# Mutations in a nanobody directed at a Euzebya glutaredoxin family protein

The target is a glutaredoxin family protein from Euzebya.

Target sequence: MSHVRVYTRTGCHLCEDAIAIVGRLAGPPHTVELVDIDADPAITDEYTIRVPVVEVDGEEVAQYQVNEAVLAGALGA

Starting nanobody (VHH), numbered sequentially like the target: QVQLVETGGGSVQAGDSLTLSCAASERDFNILLMGWYRQVPGKEREPVAALFIDDGRTNYADSVEGRFTISRDNAKNTMYLRMSSLKPEDTAVYYCAAGVRISPATSELYWGQGTQVTVSS

Backbone model:
Amino acid sequence: MSHVRVYTRTGCHLCEDAIAIVGRLAGPPHTVELVDIDADPAITDEYTIRVPVVEVDGEEVAQYQVNEAVLAGALGA
Amino acid sequence: QVQLVETGGGSVQAGDSLTLSCAASERDFNILLMGWYRQVPGKEREPVAALFIDDGRTNYADSVEGRFTISRDNAKNTMYLRMSSLKPEDTAVYYCAAGVRISPATSELYWGQGTQVTVSS
């Protein structure tokens, strides 16, 4: 069981693609948190040119496009 | 705790239509996106359709585009998947999912238990 975090913003096509892949691979019992970078001023500037970013248990595993084999390997299942 | 309940699954013939519903258990949850996934036993779960509440944008898998329509009743916090021109390859367990705000900047994905759709040729 892993915790996945996706840094995202509204209107981001790549972010939608990443969320779809994450939803496919990280279903229960894994957990998925979506972080809206525009709702947290502390991170907006850092992530504006980086989204989407996918982390598994705090470790970045993808940026922009999600490699499914890498994500699956990080989830350990 | 948010619970999602799917209804509307069943057995139909190829060419028929079905509408699936997904309801949040209660309350004014702040839902930011909703979607449907499906899974055939022995295969990976696949995304079917998504609705992003903030801008109303929808996204469909290529295999269902033009045949399926995702929609939401704003008053009821209920999402629908209208499936028309059903094919045997649409046979699967359909899961709804919702991103529910848990803090000012974050949402979590919640999943329903699934509803079976069976399409006979």
């Amino acid at each position: 069981m892993s915790h996945v975090r996706v840094y995202t913003r509204t209107g981001c096509h790549l972010c939608e693609d990443a969320i779809a892949i994450v939803g496919r691979l990280a279903g229960p019992p894994h957990t998925v948190e979506l972080v809206d970078i525009d709702a947290d001023p502390a991170i907006t500037d850092e992530y504006t040119i980086r989204v989407p970013v996918v982390e598994v248990d705090g470790e970045e595993v993808a940026q922009y496009q999600v490699n499914e084999a890498v994500l699956a390997g990080a989830l350990g299942a | 705790q948010v619970q999602l309940v799917e209804t509307g699954g069943g057995s139909v013939q190829a060419g028929d239509s079905l509408t699936l519903s997904c309801a949040a258990s209660e309350r004014d949850f702040n839902i930011l996106l909703m979607g449907w996934y499906r899974q055939v036993p022995g295969k990976e779960r696949e995304p079917v359709a998504a609705l992003f509440i903030d801008d109303g944008r929808t996204n469909y898998a290529d295999s269902v585009e033009g045949r399926f329509t995702i929609s939401r009743d704003n008053a009821k916090n209920t999402m629908y998947l209208r499936m028309s021109s059903l094919k045997p390859e649409d046979t699967a367990v359909y899961y709804c999912a919702a991103g529910v705000r848990i803090s000012p900047a974050t949402s979590e994905l919640y999943w329903g238990q699934g509803t079976q759709v069976t399409v006979s040729s």

Every structure and effect described here is a prediction, and none rests on binding measurements.

## L33→M and R57→S

Predicted binding with L33→M and R57→S worsens sharply against the starting design, which remains the reference. Binder R57, in CDR2, lies against target G11 and forms a salt bridge with E16, while L33, in CDR1, only grazes target L34. The mutant cannot be placed reliably. Serine lacks the reach and charge of arginine, a plausible cause, but the two mutations are not separated.

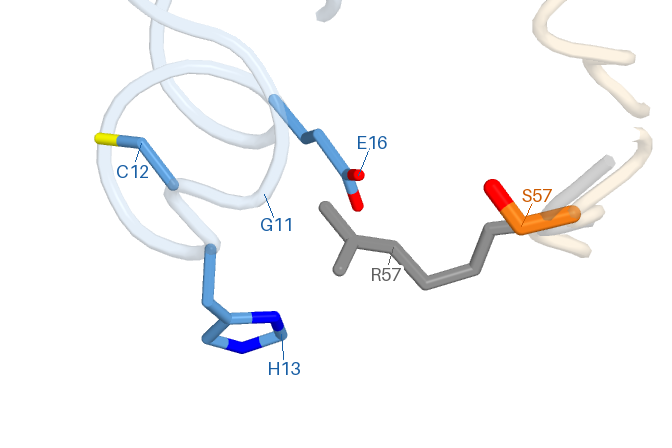
R57→S overlaid on the reference pose near target G11, C12, H13 and E16, with the old side chain gray, the new one orange and target residues blue. Here and below, any dashes link polar atoms that lie close in one sampled model; the discussion ignores those that don't recur across predictions.

## L109→S

With L109→S, computed binding deteriorates greatly versus the reference. Binder L109, in CDR3, makes a backbone hydrogen bond with V32 of a target strand, and its side chain rests on V32 and L34. No dependable pose emerges with serine. Since serine retains the same backbone groups, the loss of hydrophobic packing is the likelier explanation.

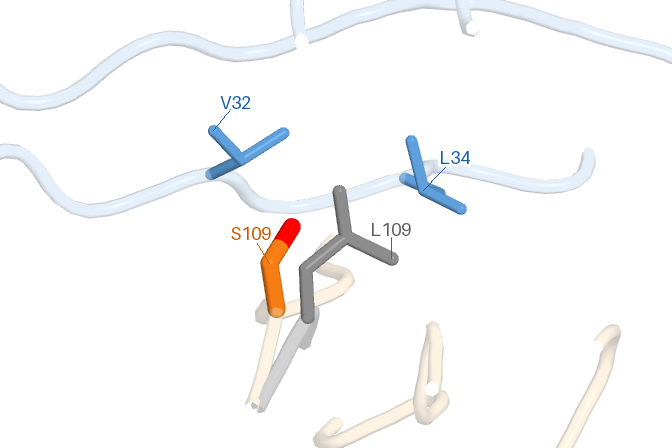
L109→S overlaid on the reference pose, beside target V32 and L34.

## L109→F

The predicted verdict on L109→F is a severely impaired binder. Phenylalanine keeps the position hydrophobic, yet the leucine contacts with target V32 and L34 give way to an uncertain pose. Together with the serine mutant, this suggests that the site selects for shape as well as hydrophobicity.

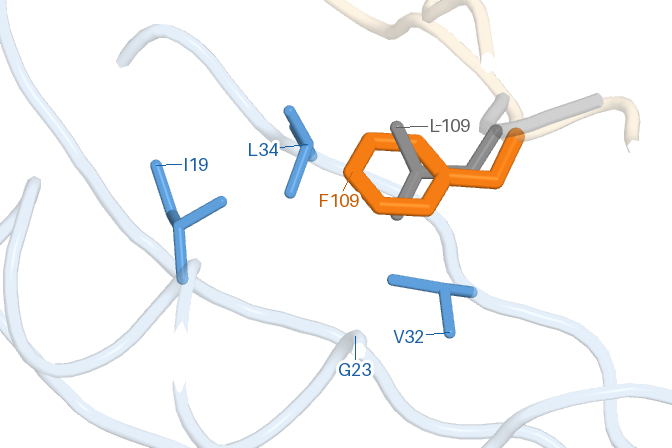
L109→F with target I19, G23, V32 and L34.

## D54→G and N59→Q

In this model, D54→G and N59→Q leave the binder no better or worse at binding, and neither is retained. In CDR2, glycine gives up the hydrogen bond from D54 to target T10, while the longer Q59 gains one to target D17, which N59 scarcely reaches. Binder L33 also settles against target I19, and framework E44 loses its salt bridge to target R24. These gains and losses may cancel.

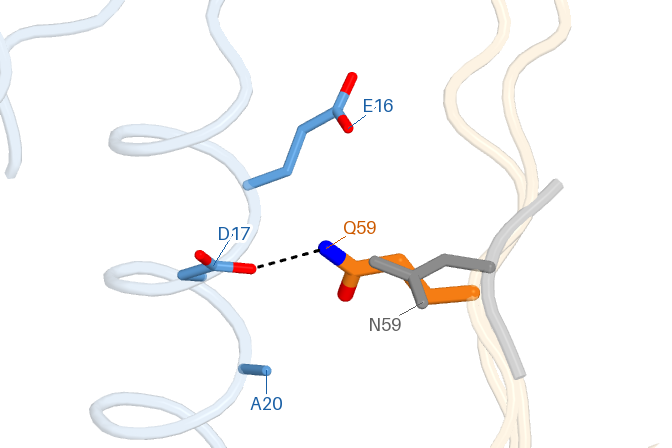
N59→Q with target E16, D17 and A20.

## D55→E

Modeled alone, D55→E appears to enhance binding, and this mutant becomes the reference. Binder D55, in CDR2, only brushes the target loop at T10 and G11. The longer glutamate lies against T10 and hydrogen-bonds to the G11 backbone. In this setting, closer contact with the loop seems to outweigh both the nearby negative charge of target E16 and the lost bond between binder D54 and T10.

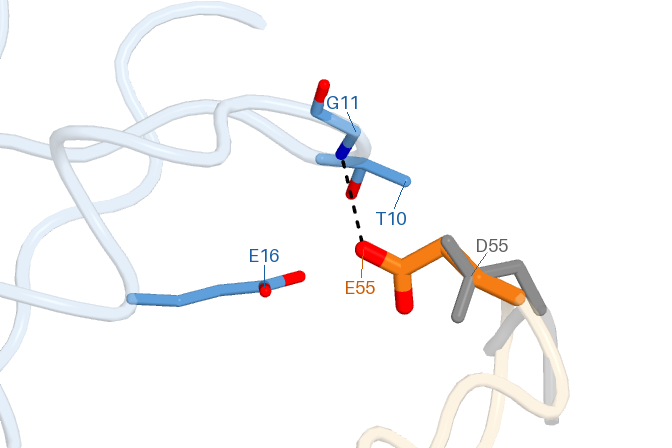
D55→E with target T10, G11 and E16.

## L32→Y

Binding with L32→Y is predicted to worsen greatly, and the mutation is set aside. Binder L32, in CDR1, has no persistent target contact, whereas tyrosine reaches target L34. However, framework Y37 loses its hydrogen bond to the target A20 backbone, and binder R57 no longer rests on target H13. The ring may shift the binder in this background, though the contacts hardly explain so large a drop.

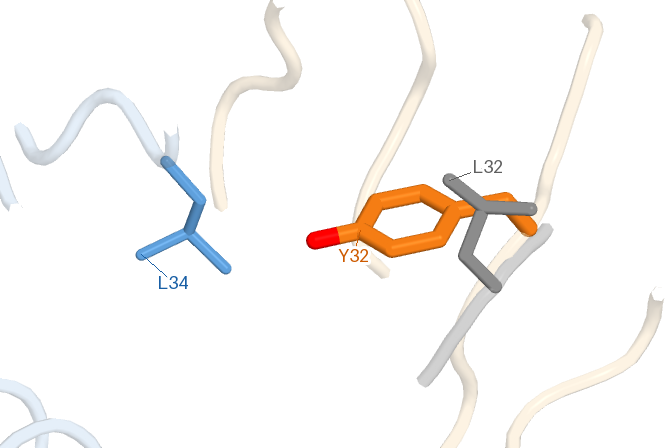
L32→Y beside target L34.

## L33→I, F52→L, S107→E and L109→Q

With L33→I, F52→L, S107→E and L109→Q, expected binding falls far below the reference. In the reference, binder L33 is marginal, F52 in CDR2 covers target E16, and S107 and L109 pair through their backbones with target L34 and V32. The mutant has no reliable pose. A polar residue at 109 could be enough, given the serine result, but no single mutation can be blamed.

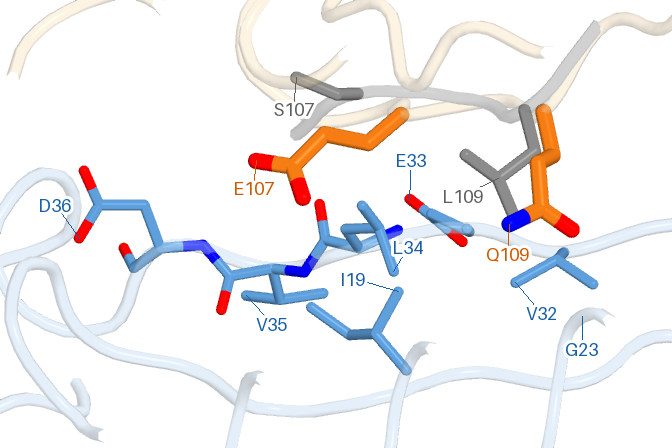
S107→E and L109→Q overlaid on the reference pose, with target I19, G23 and V32 through D36.

## S107→R and L109→R

The mutant carrying S107→R and L109→R is judged by prediction to be a much poorer binder. Both original residues hydrogen-bond to the backbone of the target strand, and the mutant's placement is unresolved. Long, charged side chains probably fit badly around the nonpolar target residues V32 and L34.

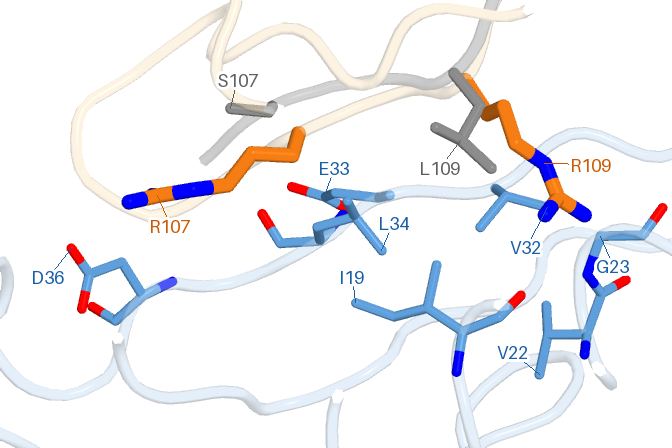
S107→R and L109→R overlaid on the reference pose, with target I19, V22, G23, V32, E33, L34 and D36.

## F52→V and R57→L

In this model, F52→V and R57→L leave the binder far worse at binding. Binder F52 and R57 both lie against target E16 in the reference, where R57 also forms the salt bridge and hydrogen-bonds to target H13. The mutant yields no trustworthy complex. Valine offers less surface and leucine has no polar side-chain group, so either could weaken the hold on this helix.

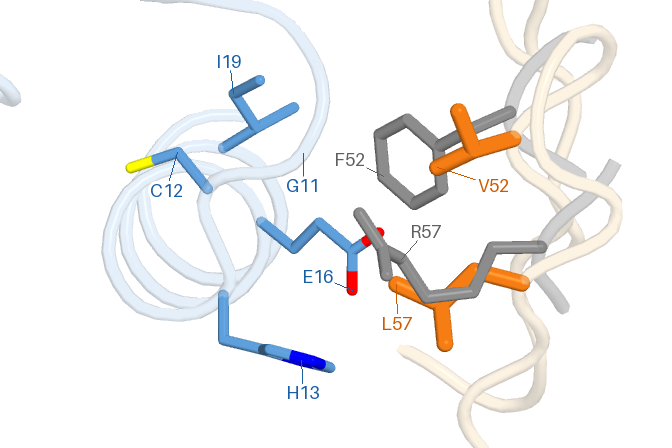
F52→V and R57→L with target G11, C12, H13, E16 and I19.

## G99→A

When G99→A is modeled, binding appears essentially unaffected, and the reference stands. Binder G99, in CDR3, makes no steady contact, and the added methyl group only just reaches target L34. Elsewhere, binder R57 loses its packing against target E16, and binder E44 approaches the similarly charged target E68. The methyl seems tolerated but insufficient by itself.

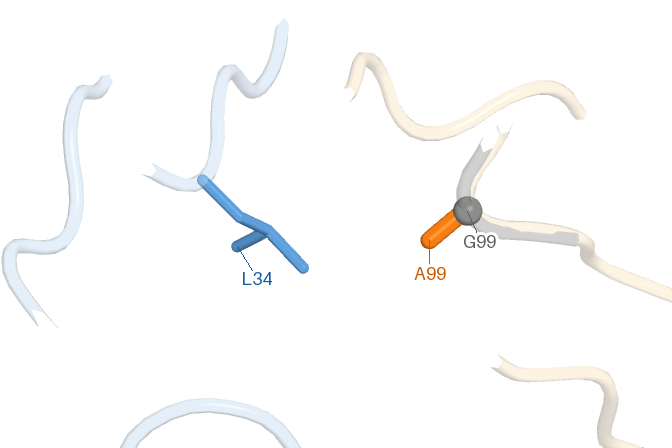
G99→A beside target L34.

## L32→Y, L33→Y, E55→D and G99→A

Predicted binding with L32→Y, L33→Y, E55→D and G99→A improves, and all four pass into the new reference. Binder Y32 lies against target T8 and L34, Y33 turns a glancing contact with I19 into firm packing, and A99 now rests on L34. D55 keeps the contacts of E55. Binder F52 also reaches target I19 and N59 hydrogen-bonds to E16, although Y37 loses its bond to A20 and D54 nears the acidic target D36.

Fuller coverage of the hydrophobic I19 and L34 is a plausible source of the gain. Alone, L32→Y is predicted to be harmful and G99→A neutral, so context matters, and Y33 cannot be credited separately.

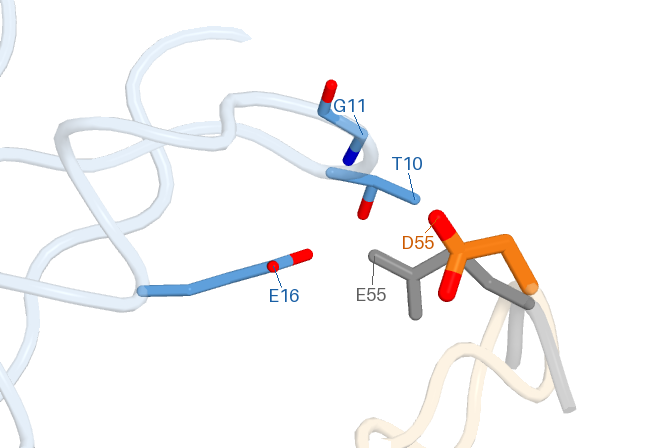
E55→D with target T10, G11 and E16.

## D55→E in the Y32, Y33, A99 background

With D55→E, computed binding deteriorates versus the reference, so aspartate stays. Both residues touch target T10, hydrogen-bond to the G11 backbone and sit near E16, and binder D54 even moves away from target D36. The contacts do not explain the decline. The earlier advantage of glutamate may vanish once aspartate can reach the loop itself.

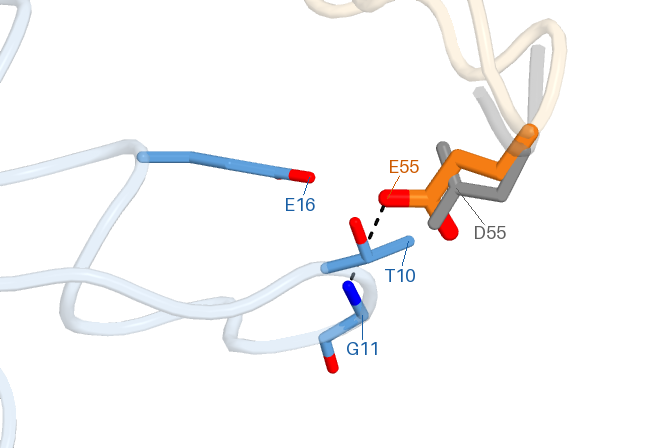
D55→E with target T10, G11 and E16.

## D55→T

For D55→T, the predicted verdict is an impaired binder. Threonine removes the negative charge near target E16, but it only skims T10 and G11 and loses the backbone hydrogen bond. Binder N59 also loses its bond to target E16, and framework P47 leaves target A20. Holding the loop appears to matter more than relieving the charge repulsion.

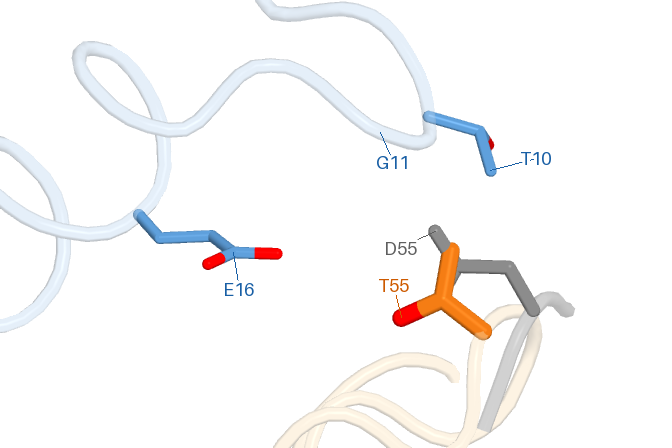
D55→T with target T10, G11 and E16.

## Y33→T, D54→L, R57→Y and A105→R

In this model, Y33→T, D54→L, R57→Y and A105→R make the binder much worse at binding. The mutations remove the ring covering target I19, the arginine engaging H13 and E16, and an acid near D36. They also enlarge binder A105, in CDR3, which pairs with the target D36 backbone and touches A39. No clear pose results, and the individual effects cannot be disentangled.

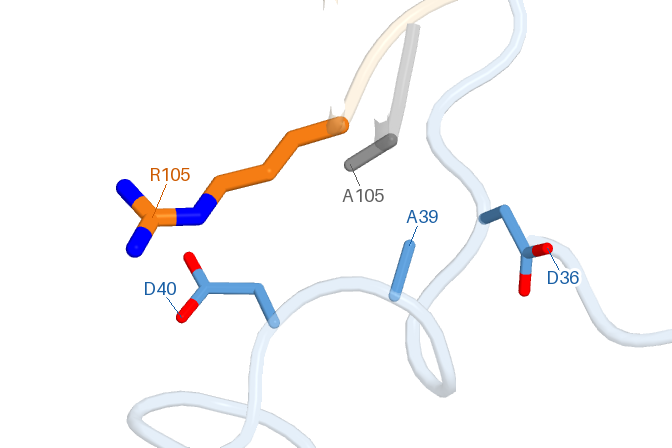
A105→R with target D36, A39 and D40.

## Y32→V and T106→I

Modeled together, Y32→V and T106→I appear to enhance binding, and this mutant becomes the reference. Binder V32 gives up the tyrosine contacts with target T8 and L34, while I106, in CDR3, lies against target E33 as threonine does. Binder A105 leaves target A39, and E108 approaches the acidic target E33. These contacts do not account for the gain. Isoleucine may bury more surface while suiting an extended strand, or the smaller valine may ease crowding.

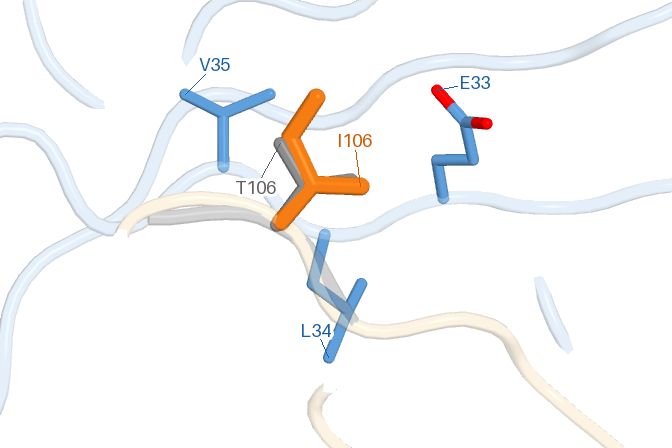
T106→I with target E33, L34 and V35.

## S107→T

Binding with S107→T is expected to worsen drastically. Binder S107 makes a backbone hydrogen bond with target L34, and with threonine the complex is no longer reliably defined. Since the hydroxyl is preserved and only a methyl is added, the position probably has very little spare room. This also fits the results for mutants carrying glutamate or arginine here.

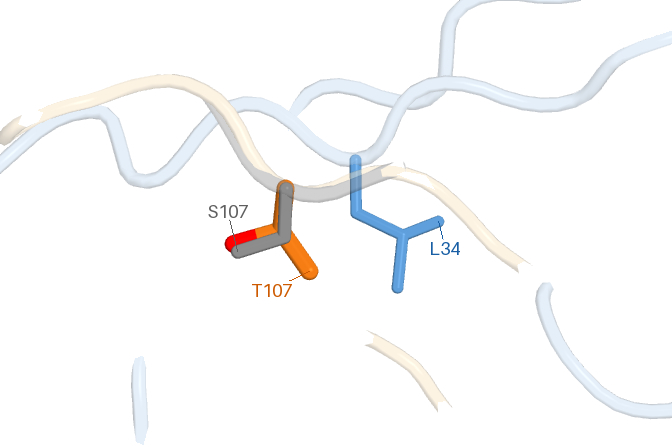
S107→T beside target L34.

## D54→Q, R57→H, R101→L and I102→K

With D54→Q, R57→H, R101→L and I102→K, predicted binding holds steady, and the reference is kept. In place of a faint contact, binder Q54 hydrogen-bonds to target T10. H57 loses the salt bridge and the H13 contacts but still touches and hydrogen-bonds to target E16. In CDR3, L101 drops a marginal contact with target D36, and K102 gains a salt bridge to E33. Binder A105 meets target A39 and D40, while D55 loses its bond to G11. Arginine at 57 is thus replaceable here, perhaps because E16 keeps a partner and new contacts compensate.

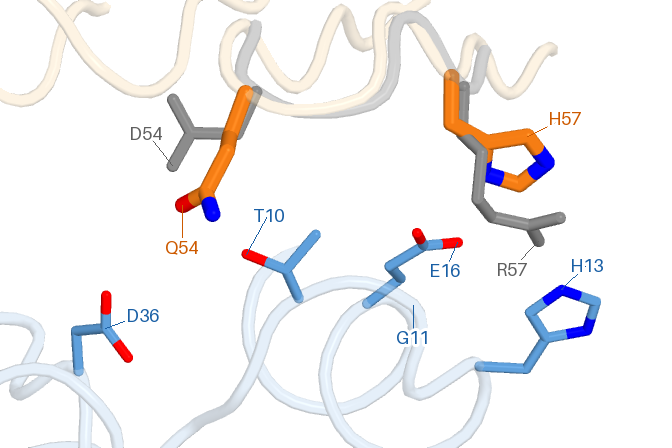
R57→H and D54→Q with target T10, G11, H13, E16 and D36.

## R57→N, N59→G, I106→E and S107→K

The prediction for R57→N, N59→G, I106→E and S107→K is a heavily impaired binder. The mutations alter two binder residues that bond to target E16, put an acid beside target E33, and enlarge the apparently confined position 107. The pose is undetermined, and any of these changes could contribute.

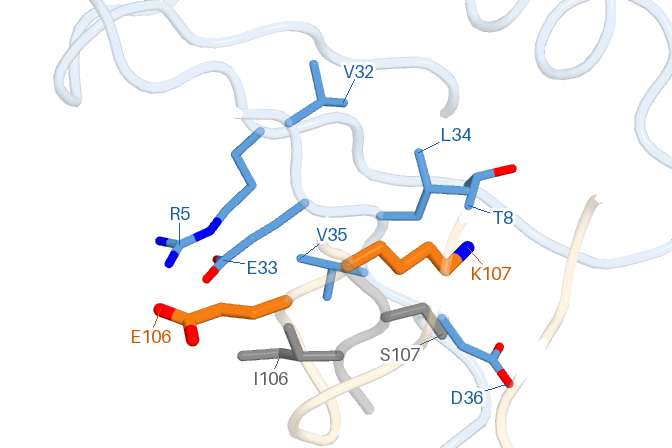
S107→K and I106→E overlaid on the reference pose, with target R5, T8 and V32 through D36.

## Y33→W

In this model, Y33→W leaves the binder far worse at binding. Tryptophan still covers target I19, and binder Y37 regains its bond to A20. However, binder D55 loses its bond to target G11, R57 its packing against E16, and A99 its contact with L34. The larger ring may push neighboring parts of the binder away from the target.

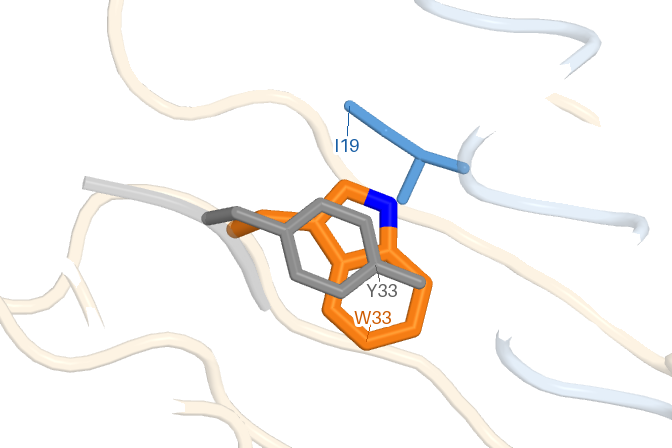
Y33→W beside target I19.

## Final design

The best design overall is the Y32→V, T106→I mutant, which differs from the start by L32→V, L33→Y, G99→A and T106→I. It is predicted to bind far better than the starting nanobody, with a confidently modeled interface.

Final sequence: QVQLVETGGGSVQAGDSLTLSCAASERDFNIVYMGWYRQVPGKEREPVAALFIDDGRTNYADSVEGRFTISRDNAKNTMYLRMSSLKPEDTAVYYCAAAVRISPAISELYWGQGTQVTVSS

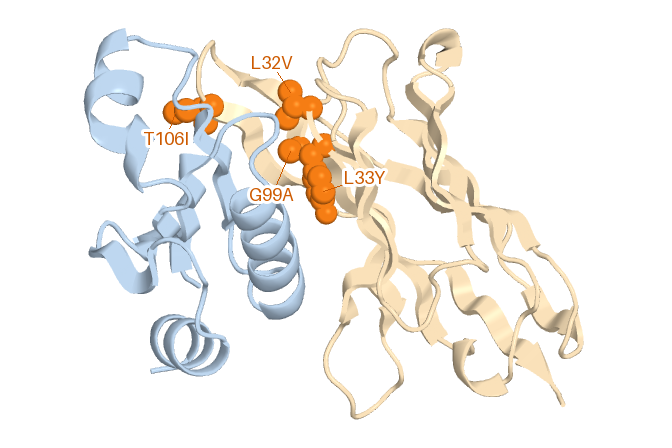
The final complex, with the target pale blue, the binder pale orange and side chains that differ from the start shown as orange spheres.

## What the predictions favor

Along the target strand, the predictions favor a CDR3 whose residues 105, 107 and 109 pair with the backbone of target D36, L34 and V32. Serine at 107 and leucine at 109 are the safest choices, as every mutant altering either loses a reliable pose. Isoleucine suits position 106, though it is tested only alongside V32.

Around target I19 and L34, the favored binder combination is Y33, F52 and A99, which supplies aromatic surface and a small methyl group. Tryptophan at 33 is disfavored, as is tyrosine at 32 introduced alone.

At target H13 and E16, the models favor hydrogen-bond donors, with binder R57 supported by N59. Histidine at 57 is tolerated in one combination. Position 55 should reach the target G11 backbone, which aspartate does best in the Y33-containing background. Threonine there is disfavored, even though it removes a repulsive charge.

Framework residues Y37, E44, P47 and W111 complete the predicted interface around target A20, G23, R24, G27 and P28. They are never mutated, so their side-chain preferences remain untested.